# Substitutions in a minibinder against an EthD domain-containing protein

The target is an EthD domain-containing protein.

Target sequence: MTGLLGRGALVNWGGVVAEQEDDYNMWHSREHMPERLAVPGFRRGRRGVAPEGTPAARKYFMMYEAVDAEVFISAPYLARLNDPTPWTRRILSAYIEPSRTVCRVVADKGDGVGGWLATLQFWASDVTGLRAFAASDWIDRVMALNGILGASALEGDRALGQQPTAEKTFRESRGDRDRTVDFALLVEGFDQAPTEAAAHGLAAEAEAATGLAPVVTLYRMQHVITNVDVAATA

Starting minibinder sequence: DVFDSDDEEVRRIALAMVVFLMESFGFSLDEAKELVREVLKENDADYDPERMREVRYELYDFGRREFFGARRR

Backbone model:
């Protein structure tokens, strides 16, 4: 059984300025996700919040699951973006260091949505090793762990997700890094402790196989909504 | 025009840049398209997918500059 509802995902990590955080959460749940899920090809939206102690830039994780990655540059999506509400315009200034990537789903297993999700973010100019790891039986091993409900591998789309190049003068002059991810692994579970343990075990396993150490962040799912939820009100 | 290029990758990257500007700053579709054309030309990056991807690192700062510049007028 697949855990994600399509072959494309839009994944976001980021923070929200403290004085606008309550407004952001209400906006995201009441207006933003329902608006996005009304766009053809969007299937599910989620927002998770990290435990205290997580760096501000990674406090929130947001993901849209879609039929495929092309949804995120589709004409209906552009039309939606071309008509932002006053609430959306107000919230755009609230983001801290957003990291946005359009991804393709390259491996996926799951039994629905868990209350906890861990993200493993990778940055690499060459993702060949990560592709090979994602095609291995890693996902069956993770799915066999107690308390784990789902696991997936996401590859940043080179055209849409914008893989960085090693242009050192350009990057060094800007100081910008980690605006996108090149690859991500997701682990979903019942509870915080087993999900976190599985994620760190997976991180060590992936590093042993690829030489790449991910950044691991844990999230409690605050809100999950599907296109079925909004279709009933259209 | 990058949005009408015969190279599918060029078109897809250009549209992804448009989407980013619209999502981040609320520019209209026409405004975002024009800004993408401008930033690609300023960086000698249009029609070259590799260089277009490099410009992505400047896109946020470029969009901020244009957004706040327009609001001050």
């Amino acid at each position: 059984m697949t855990g994600l509802l399509g072959r494309g995902a839009l994944v976001n990590w980021g923070g929200v300025v403290a004085e606008q955080e309550d407004d952001y959460n209400m906006w995201h749940s009441r207006e933003h996700m329902p608006e996005r899920l009304a766009v053809p090809g969007f299937r599910r939206g989620r927002r998770g919040v990290a435990p205290e102690g997580t760096p501000a830039a990674r406090k929130y994780f947001m993901m849209y699951e879609a039929v495929d990655a092309e949804v995120f540059i589709s004409a209906p999506y552009l039309a939606r973006l071309n008509d932002p509400t006053p609430w959306t315009r107000r919230i755009l200034s609230a983001y801290i260091e957003p990291s946005r990537t359009v991804c393709r789903v390259v491996a996926d297993k799951g039994d629905g949505v868990g209350g906890w999700l861990a993200t493993l973010q990778f940055w690499a100019s060459d993702v060949t090793g990560l592709r090979a790891f994602a095609a291995s039986d890693w996902i069956d091993r993770v799915m066999a762990l107690n308390g784990i409900l789902g696991a997936s591998a996401l590859e940043g789309d080179r055209a849409l997700g914008q893989q960085p190049t090693a242009e050192k003068t350009f990057r060094e002059s800007r100081g910008d890094r980690d605006r996108t991810v090149d690859f991500a692994l997701l682990v979903e579970g019942f509870d915080q402790a087993p999900t976190e343990a599985a994620a760190h075990g997976l991180a060590a396993e992936a590093e042993a196989a690829t030489g790449l150490a991910p950044v691991v962040t844990l999230y409690r799912m605050q809100h999950v909504i599907t296109n079925v939820d909004v279709a009933a009100t259209a | 025009d990058v949005f009408d290029s015969d190279d599918e990758e060029v078109r897809r990257i250009a549209l992804a840049m448009v989407v980013f500007l619209m999502e981040s700053f609320g520019f209209s579709l026409d405004e975002a398209k024009e800004l993408v054309r401008e930033v690609l030309k300023e960086n000698d990056a249009d029609y070259d997918p590799e260089r277009m991807r490099e410009v992505r690192y400047e896109l946020y700062d470029f969009g901020r500059r244009e957004f706040f510049g327009a609001r001050r007028r």

All structures and binding effects described here are model predictions, not experimental findings.

## Step 1: S24R

S24R, in the binder's first helix, is predicted to leave binding about the same. The serine only grazes target L92, while the arginine reaches target D178 and forms a salt bridge. Other contacts rearrange, and binder V19 loses touch with target Y77, which may offset the new charge pair. The starting design stays in place.

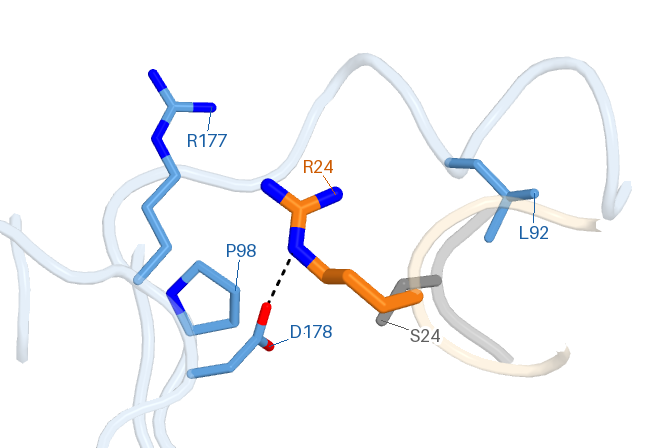
S24R near target L92 and D178, with the old side chain in gray, the new one in orange and target residues in blue. In every panel, a dashed line is a polar contact in that particular model; some don't hold up in repeat predictions, and the text doesn't count them.

## Step 2: Y57F

With Y57F in its third helix, the design is expected to be a stronger binder. The tyrosine rests against target P164 and F170, whereas the phenylalanine lies against target K168, and binder R56 gains contact with target Q163. Removing the hydroxyl may let the ring settle more easily along the nonpolar part of the lysine. This becomes the best design so far.

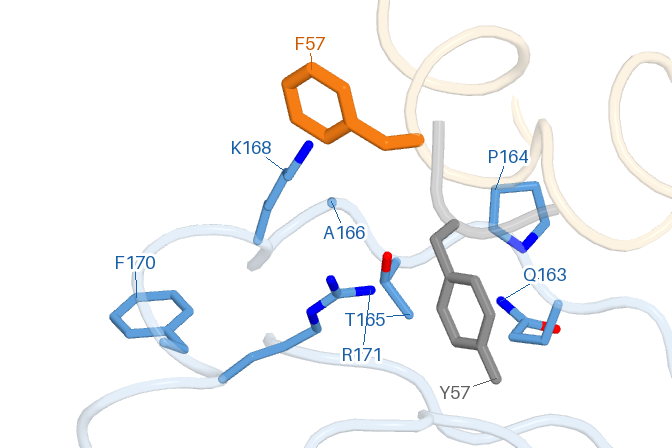
Y57F with target P164, K168 and F170.

## Step 3: R12V

R12V, in the first helix, is predicted to diminish binding sharply. The arginine forms salt bridges with target E70 and D157 and lies against I73 and L160. Valine has neither the charge nor the reach to do the same, which probably explains why the model finds no reliable placement for the variant. R12 is kept.

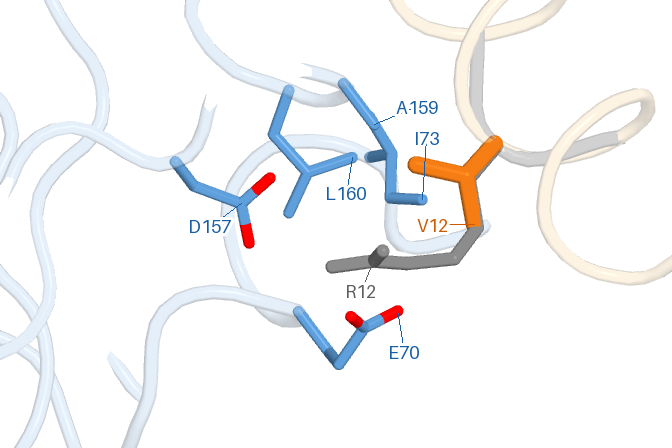
R12V laid onto the earlier design's pose, with target E70, I73, D157 and L160.

## Step 4: R56L

The third-helix substitution R56L is expected to give a much weaker binder. The arginine runs along Q162, Q163 and P164 in a target loop, and with leucine the complex can no longer be modelled with confidence. A shorter, purely nonpolar side chain seems poorly suited to this largely polar stretch. The substitution is dropped.

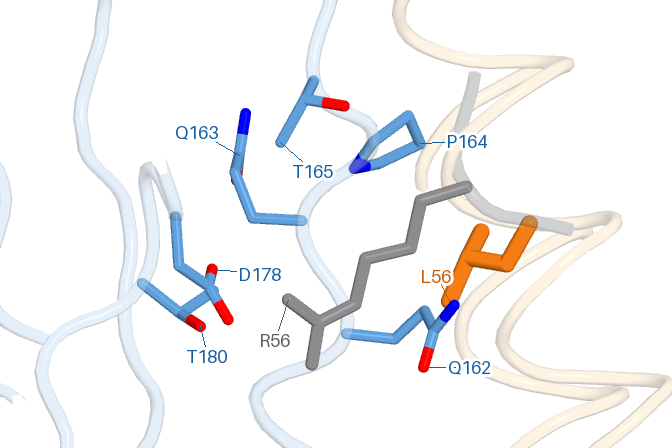
R56L laid onto the earlier design's pose, with target Q162, Q163 and P164.

## Step 5: S28E

Placing S28E in the loop between the binder's first two helices is predicted to diminish binding. Serine and glutamate both make only marginal contact with target N82. Elsewhere, binder R12 comes close to the like-charged target R104, and binder R56 loses target Q163. These distant changes may contribute, but the local contacts do not explain the result. S28 remains.

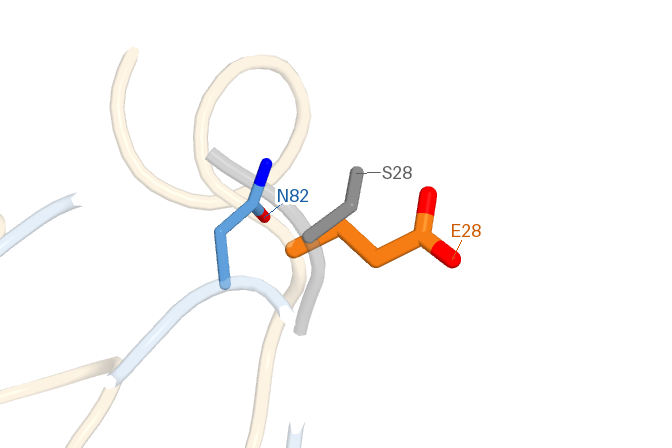
S28E beside target N82.

## Step 6: L29F

The L29F variant, altered in the second helix, is expected to be a weaker binder. The leucine sits against target N82, with a backbone hydrogen bond to it. Phenylalanine keeps that bond and meets target L78, as binder L15 now does. However, binder R12 loses its contacts with target I73 and L160, and binder V19 loses target L81. The larger ring may unsettle the first helix's fit, and leucine is retained.

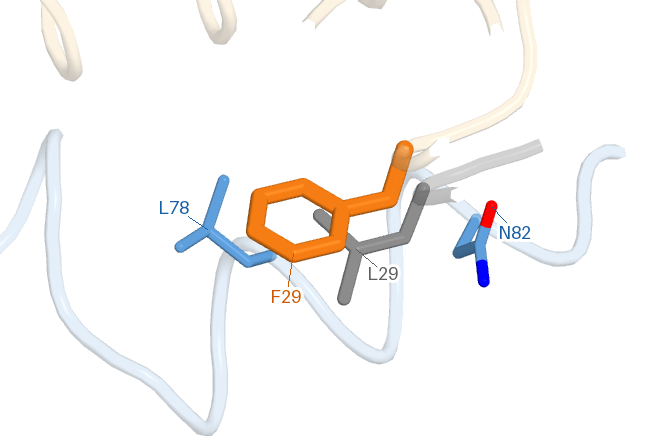
L29F with target L78 and N82.

## Step 7: R56Q

R56Q, in the third helix, is predicted to diminish binding greatly. Where arginine lies along target Q162, Q163 and P164, glutamine merely brushes L160 and G161. The binder shifts on the target, and new contacts made by its L29 and F57 do not appear to compensate. Since leucine also fares badly here, polarity alone seems insufficient, and arginine's length or charge probably matters. R56 stays.

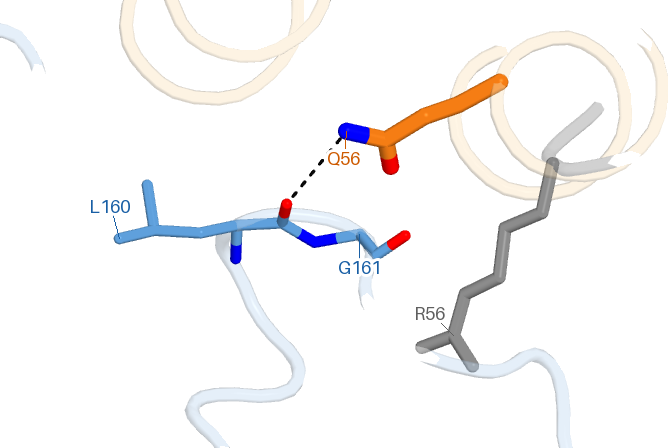
R56Q near target L160 and G161, with the old binder laid onto the new pose.

## Step 8: V19P

A far weaker binder is expected from V19P, in the middle of the first helix. The valine nestles among target I73, Y77, L78 and L81, a hydrophobic patch that suits it well. The proline variant has no dependable binding pose. Proline lacks the backbone NH needed for helical hydrogen bonding, so it probably distorts the helix that presents several interface residues. It is not carried forward.

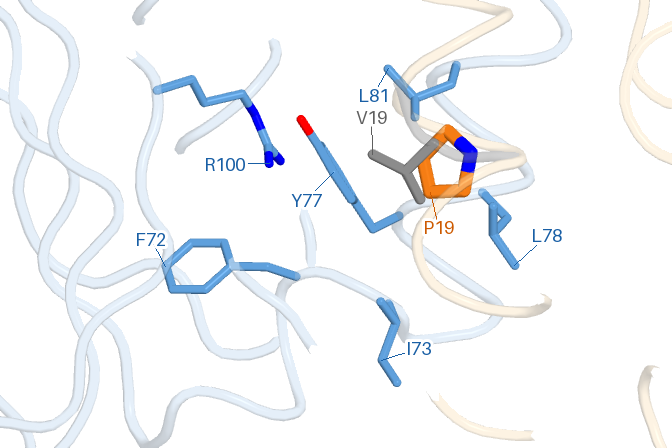
V19P laid onto the earlier design's pose, with target I73, Y77, L78 and L81.

## Step 9: S24D

S24D, late in the first helix, is predicted to diminish binding substantially. In place of serine's slight contact with target L92, aspartate forms a salt bridge with target R100, which is binder E23's partner in the starting design. The pose shifts, and E23 gains a salt bridge with target R36. Because arginine is tolerated at position 24, the trouble may be a second acid competing for R100. Serine is kept.

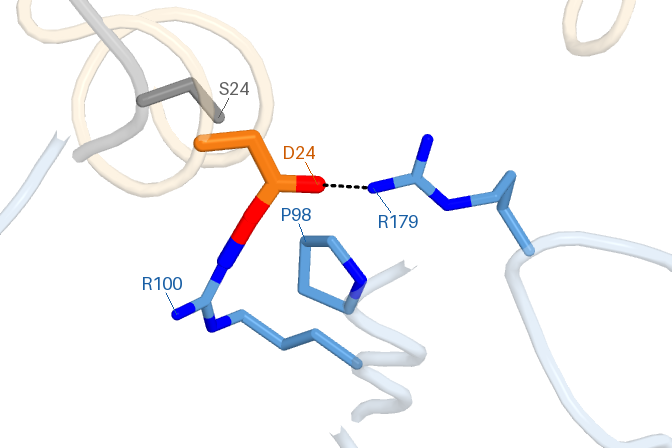
S24D with target P98, R100 and R179.

## Step 10: R53Y

R53Y, in the third helix, is predicted to boost binding. The arginine lies against target R158, putting like charges together. Tyrosine touches both R158 and A159, and binder E50 gains a salt bridge with R158. Relief of the repulsion is a plausible reason for the gain. The design with R53Y + Y57F is now the best design so far.

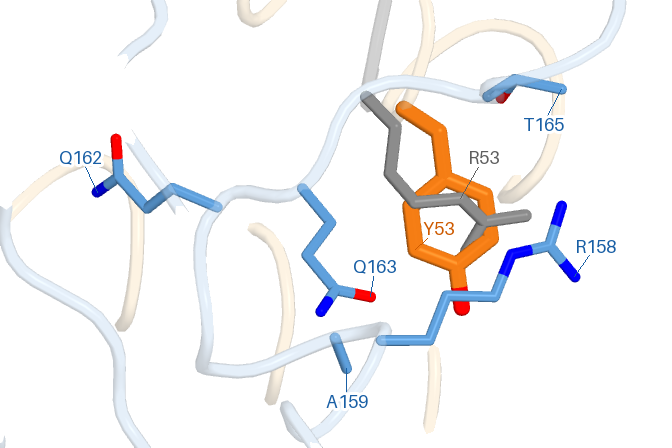
R53Y with target R158 and A159.

## Step 11: R12E

Reversing a first-helix charge with R12E is expected to make a much weaker binder. The arginine pairs with target E70 and D157 while touching I73, A159 and L160. Glutamate would face those acids with a negative charge of its own, and the model cannot place the variant reliably. Together with R12V, this suggests a need for a long, positive side chain, so R12 stays.

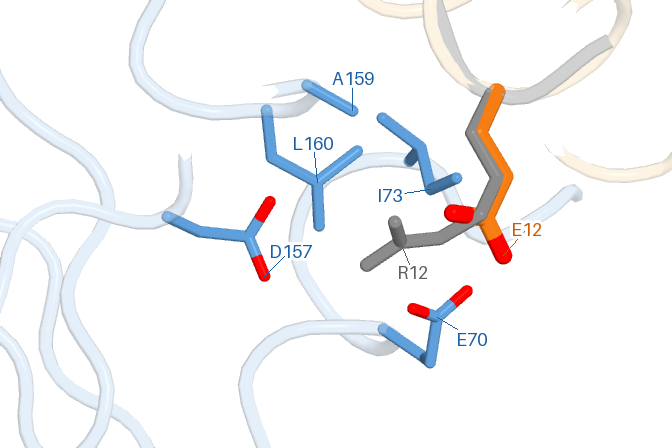
R12E laid onto the earlier design's pose, with target E70, I73, D157, A159 and L160.

## Step 12: E58W

Introducing E58W into the third helix is predicted to diminish binding severely. The glutamate has no consistent contact with the target, yet the tryptophan variant yields no trustworthy pose. Lost contacts cannot explain this, although the bulky ring might disturb the binder's own fold or its approach to the target. The substitution is set aside.

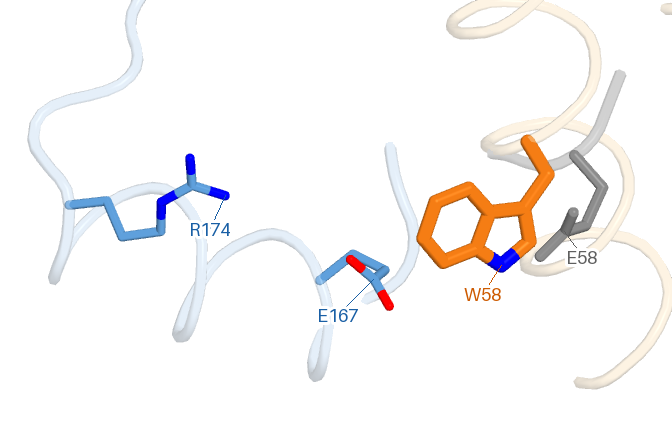
E58W near target E167 and R174.

## Step 13: R56L

R56L, now made in a third helix that carries Y53, is expected to produce a weaker binder. Here the arginine hydrogen-bonds to the backbone of target R158 and lies against Q162 and Q163. Leucine touches target A159 instead, and the pose shifts. Its side chain cannot donate a hydrogen bond, which may account for part of the loss. Arginine is again retained.

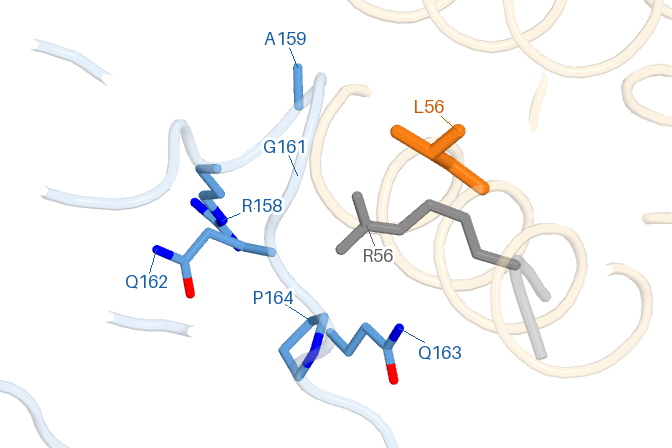
R56L with target R158, A159, Q162 and Q163.

## Step 14: Y53D

Predicted binding is essentially unchanged by Y53D, in the third helix. The tyrosine's contacts with target R158 and A159 give way to faint ones with P164 and T165. Binder E50 loses its salt bridge with target R158, while binder R56 and F57 gain contacts with target P164 and E167, respectively. That aspartate does about as well suggests the benefit in step 10 comes more from removing arginine than from adding a ring. Y53 stays in the best design so far.

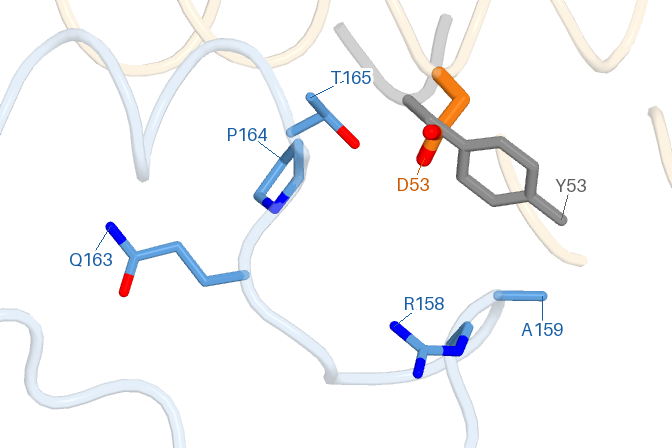
Y53D with target R158, A159, P164 and T165.

## Step 15: V18Y

With V18Y in the first helix, the design is expected to be a far weaker binder. The valine is only just in contact with target L78, and the tyrosine variant cannot be positioned with any certainty. So slight a contact explains little, but a large ring may crowd the interface or the binder's own helices. V18 is kept.

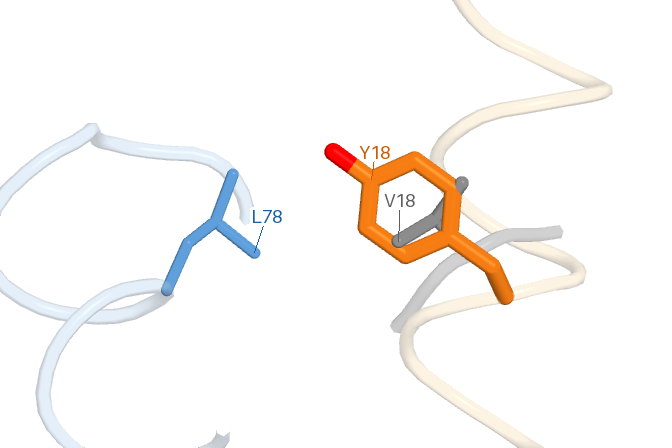
V18Y beside target L78.

## Step 16: F57E

The third-helix substitution F57E is predicted to boost binding. In the best design so far, the phenylalanine rests against target D178. Glutamate instead forms a salt bridge and a backbone hydrogen bond with target R171, and this charged partner plausibly suits it better than the surroundings suit either ring. Binder Y60 and D61 also meet target E167, though D61 brings a like charge, and binder V19 loses target L78. E57 is carried forward alongside Y53.

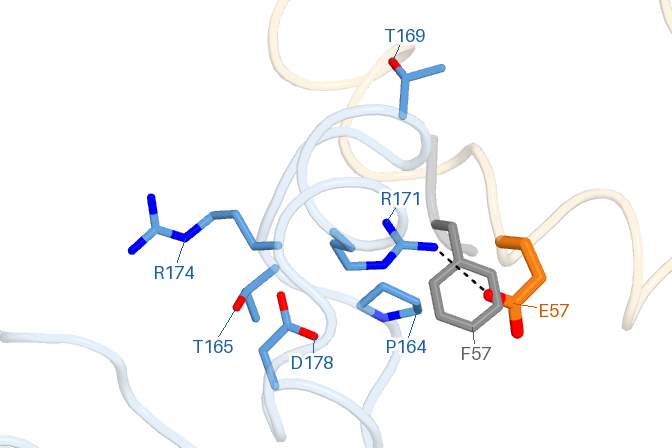
F57E with target R171 and D178.

## Step 17: K41E

K41E, in the second helix, is predicted to have no appreciable effect on binding. Neither lysine nor glutamate makes lasting contact with the target, consistent with a position outside the interface. Binder D61 no longer sits close to the like-charged target E167, but no benefit is apparent. The best design so far keeps K41.

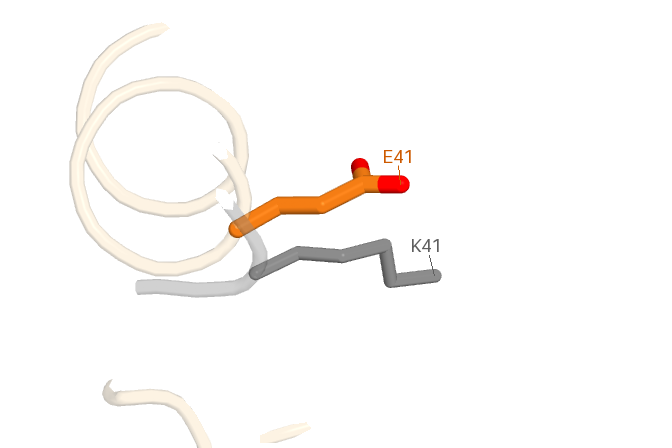
K41E, with no target residue close enough to be drawn.

## Step 18: M22L

M22L, in the first helix, is expected to give a considerably weaker binder. Methionine lies across target L81 and N82, whereas leucine reaches only L81. Binder V19 regains target L78, but binder R56 loses target Q163 and binder E57 loses its salt bridge with target R171. Methionine's flexible, unbranched chain may allow a fit that leucine disturbs, with effects reaching the third helix. M22 is retained.

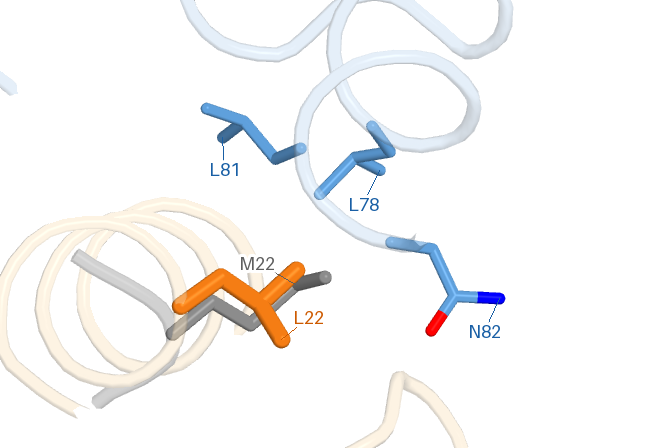
M22L with target L78, L81 and N82.

## The final design

The best design overall comes from step 16 and differs from the start by R53Y + Y57E, with position 57 passing through phenylalanine on the way. It is expected to be a much stronger binder than the starting design, and its interface is modelled with confidence.

Final sequence: DVFDSDDEEVRRIALAMVVFLMESFGFSLDEAKELVREVLKENDADYDPERMYEVREELYDFGRREFFGARRR

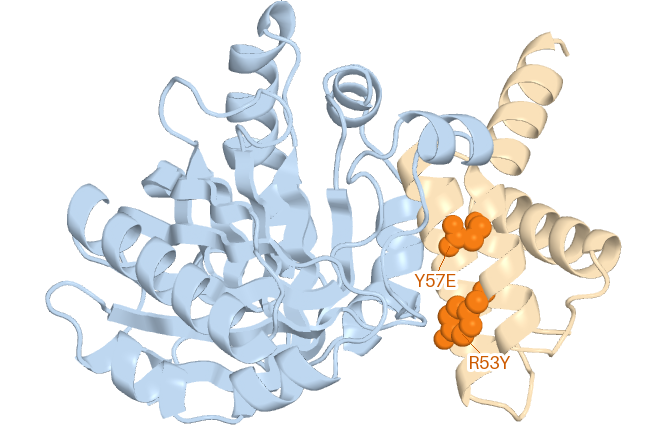
The whole final complex, with the target in pale blue, the binder in pale orange and the side chains that differ from the start as orange spheres.

## What this target wants from a binder

In the first helix, the predictions favor arginine at position 12 to pair with target E70 and D157, a small hydrophobic residue at 19 against target I73 and L81, and methionine at 22 across target L81 and N82. In the second helix, they prefer leucine to phenylalanine at 29, beside target L78 and N82. Binder E23 engages target Y77 and R100, and binder R64 pairs with target E167, although neither position is tested by substitution.

In the third helix, the predictions favor arginine at 56, where it hydrogen-bonds to the backbone of target R158 and A159, and glutamate at 57 to meet target R171. Position 53, near target R158, does better with tyrosine than arginine, and aspartate serves about as well as tyrosine.

They argue against replacing binder R12 or R56, putting proline at 19, swapping M22 for leucine, adding acids at 24 or 28, and placing large rings at 18, 29 or 58. An added salt bridge is not enough to improve predicted binding, as both substitutions at position 24 show, so the predictions favor new charge pairs that leave the first helix's fit largely intact.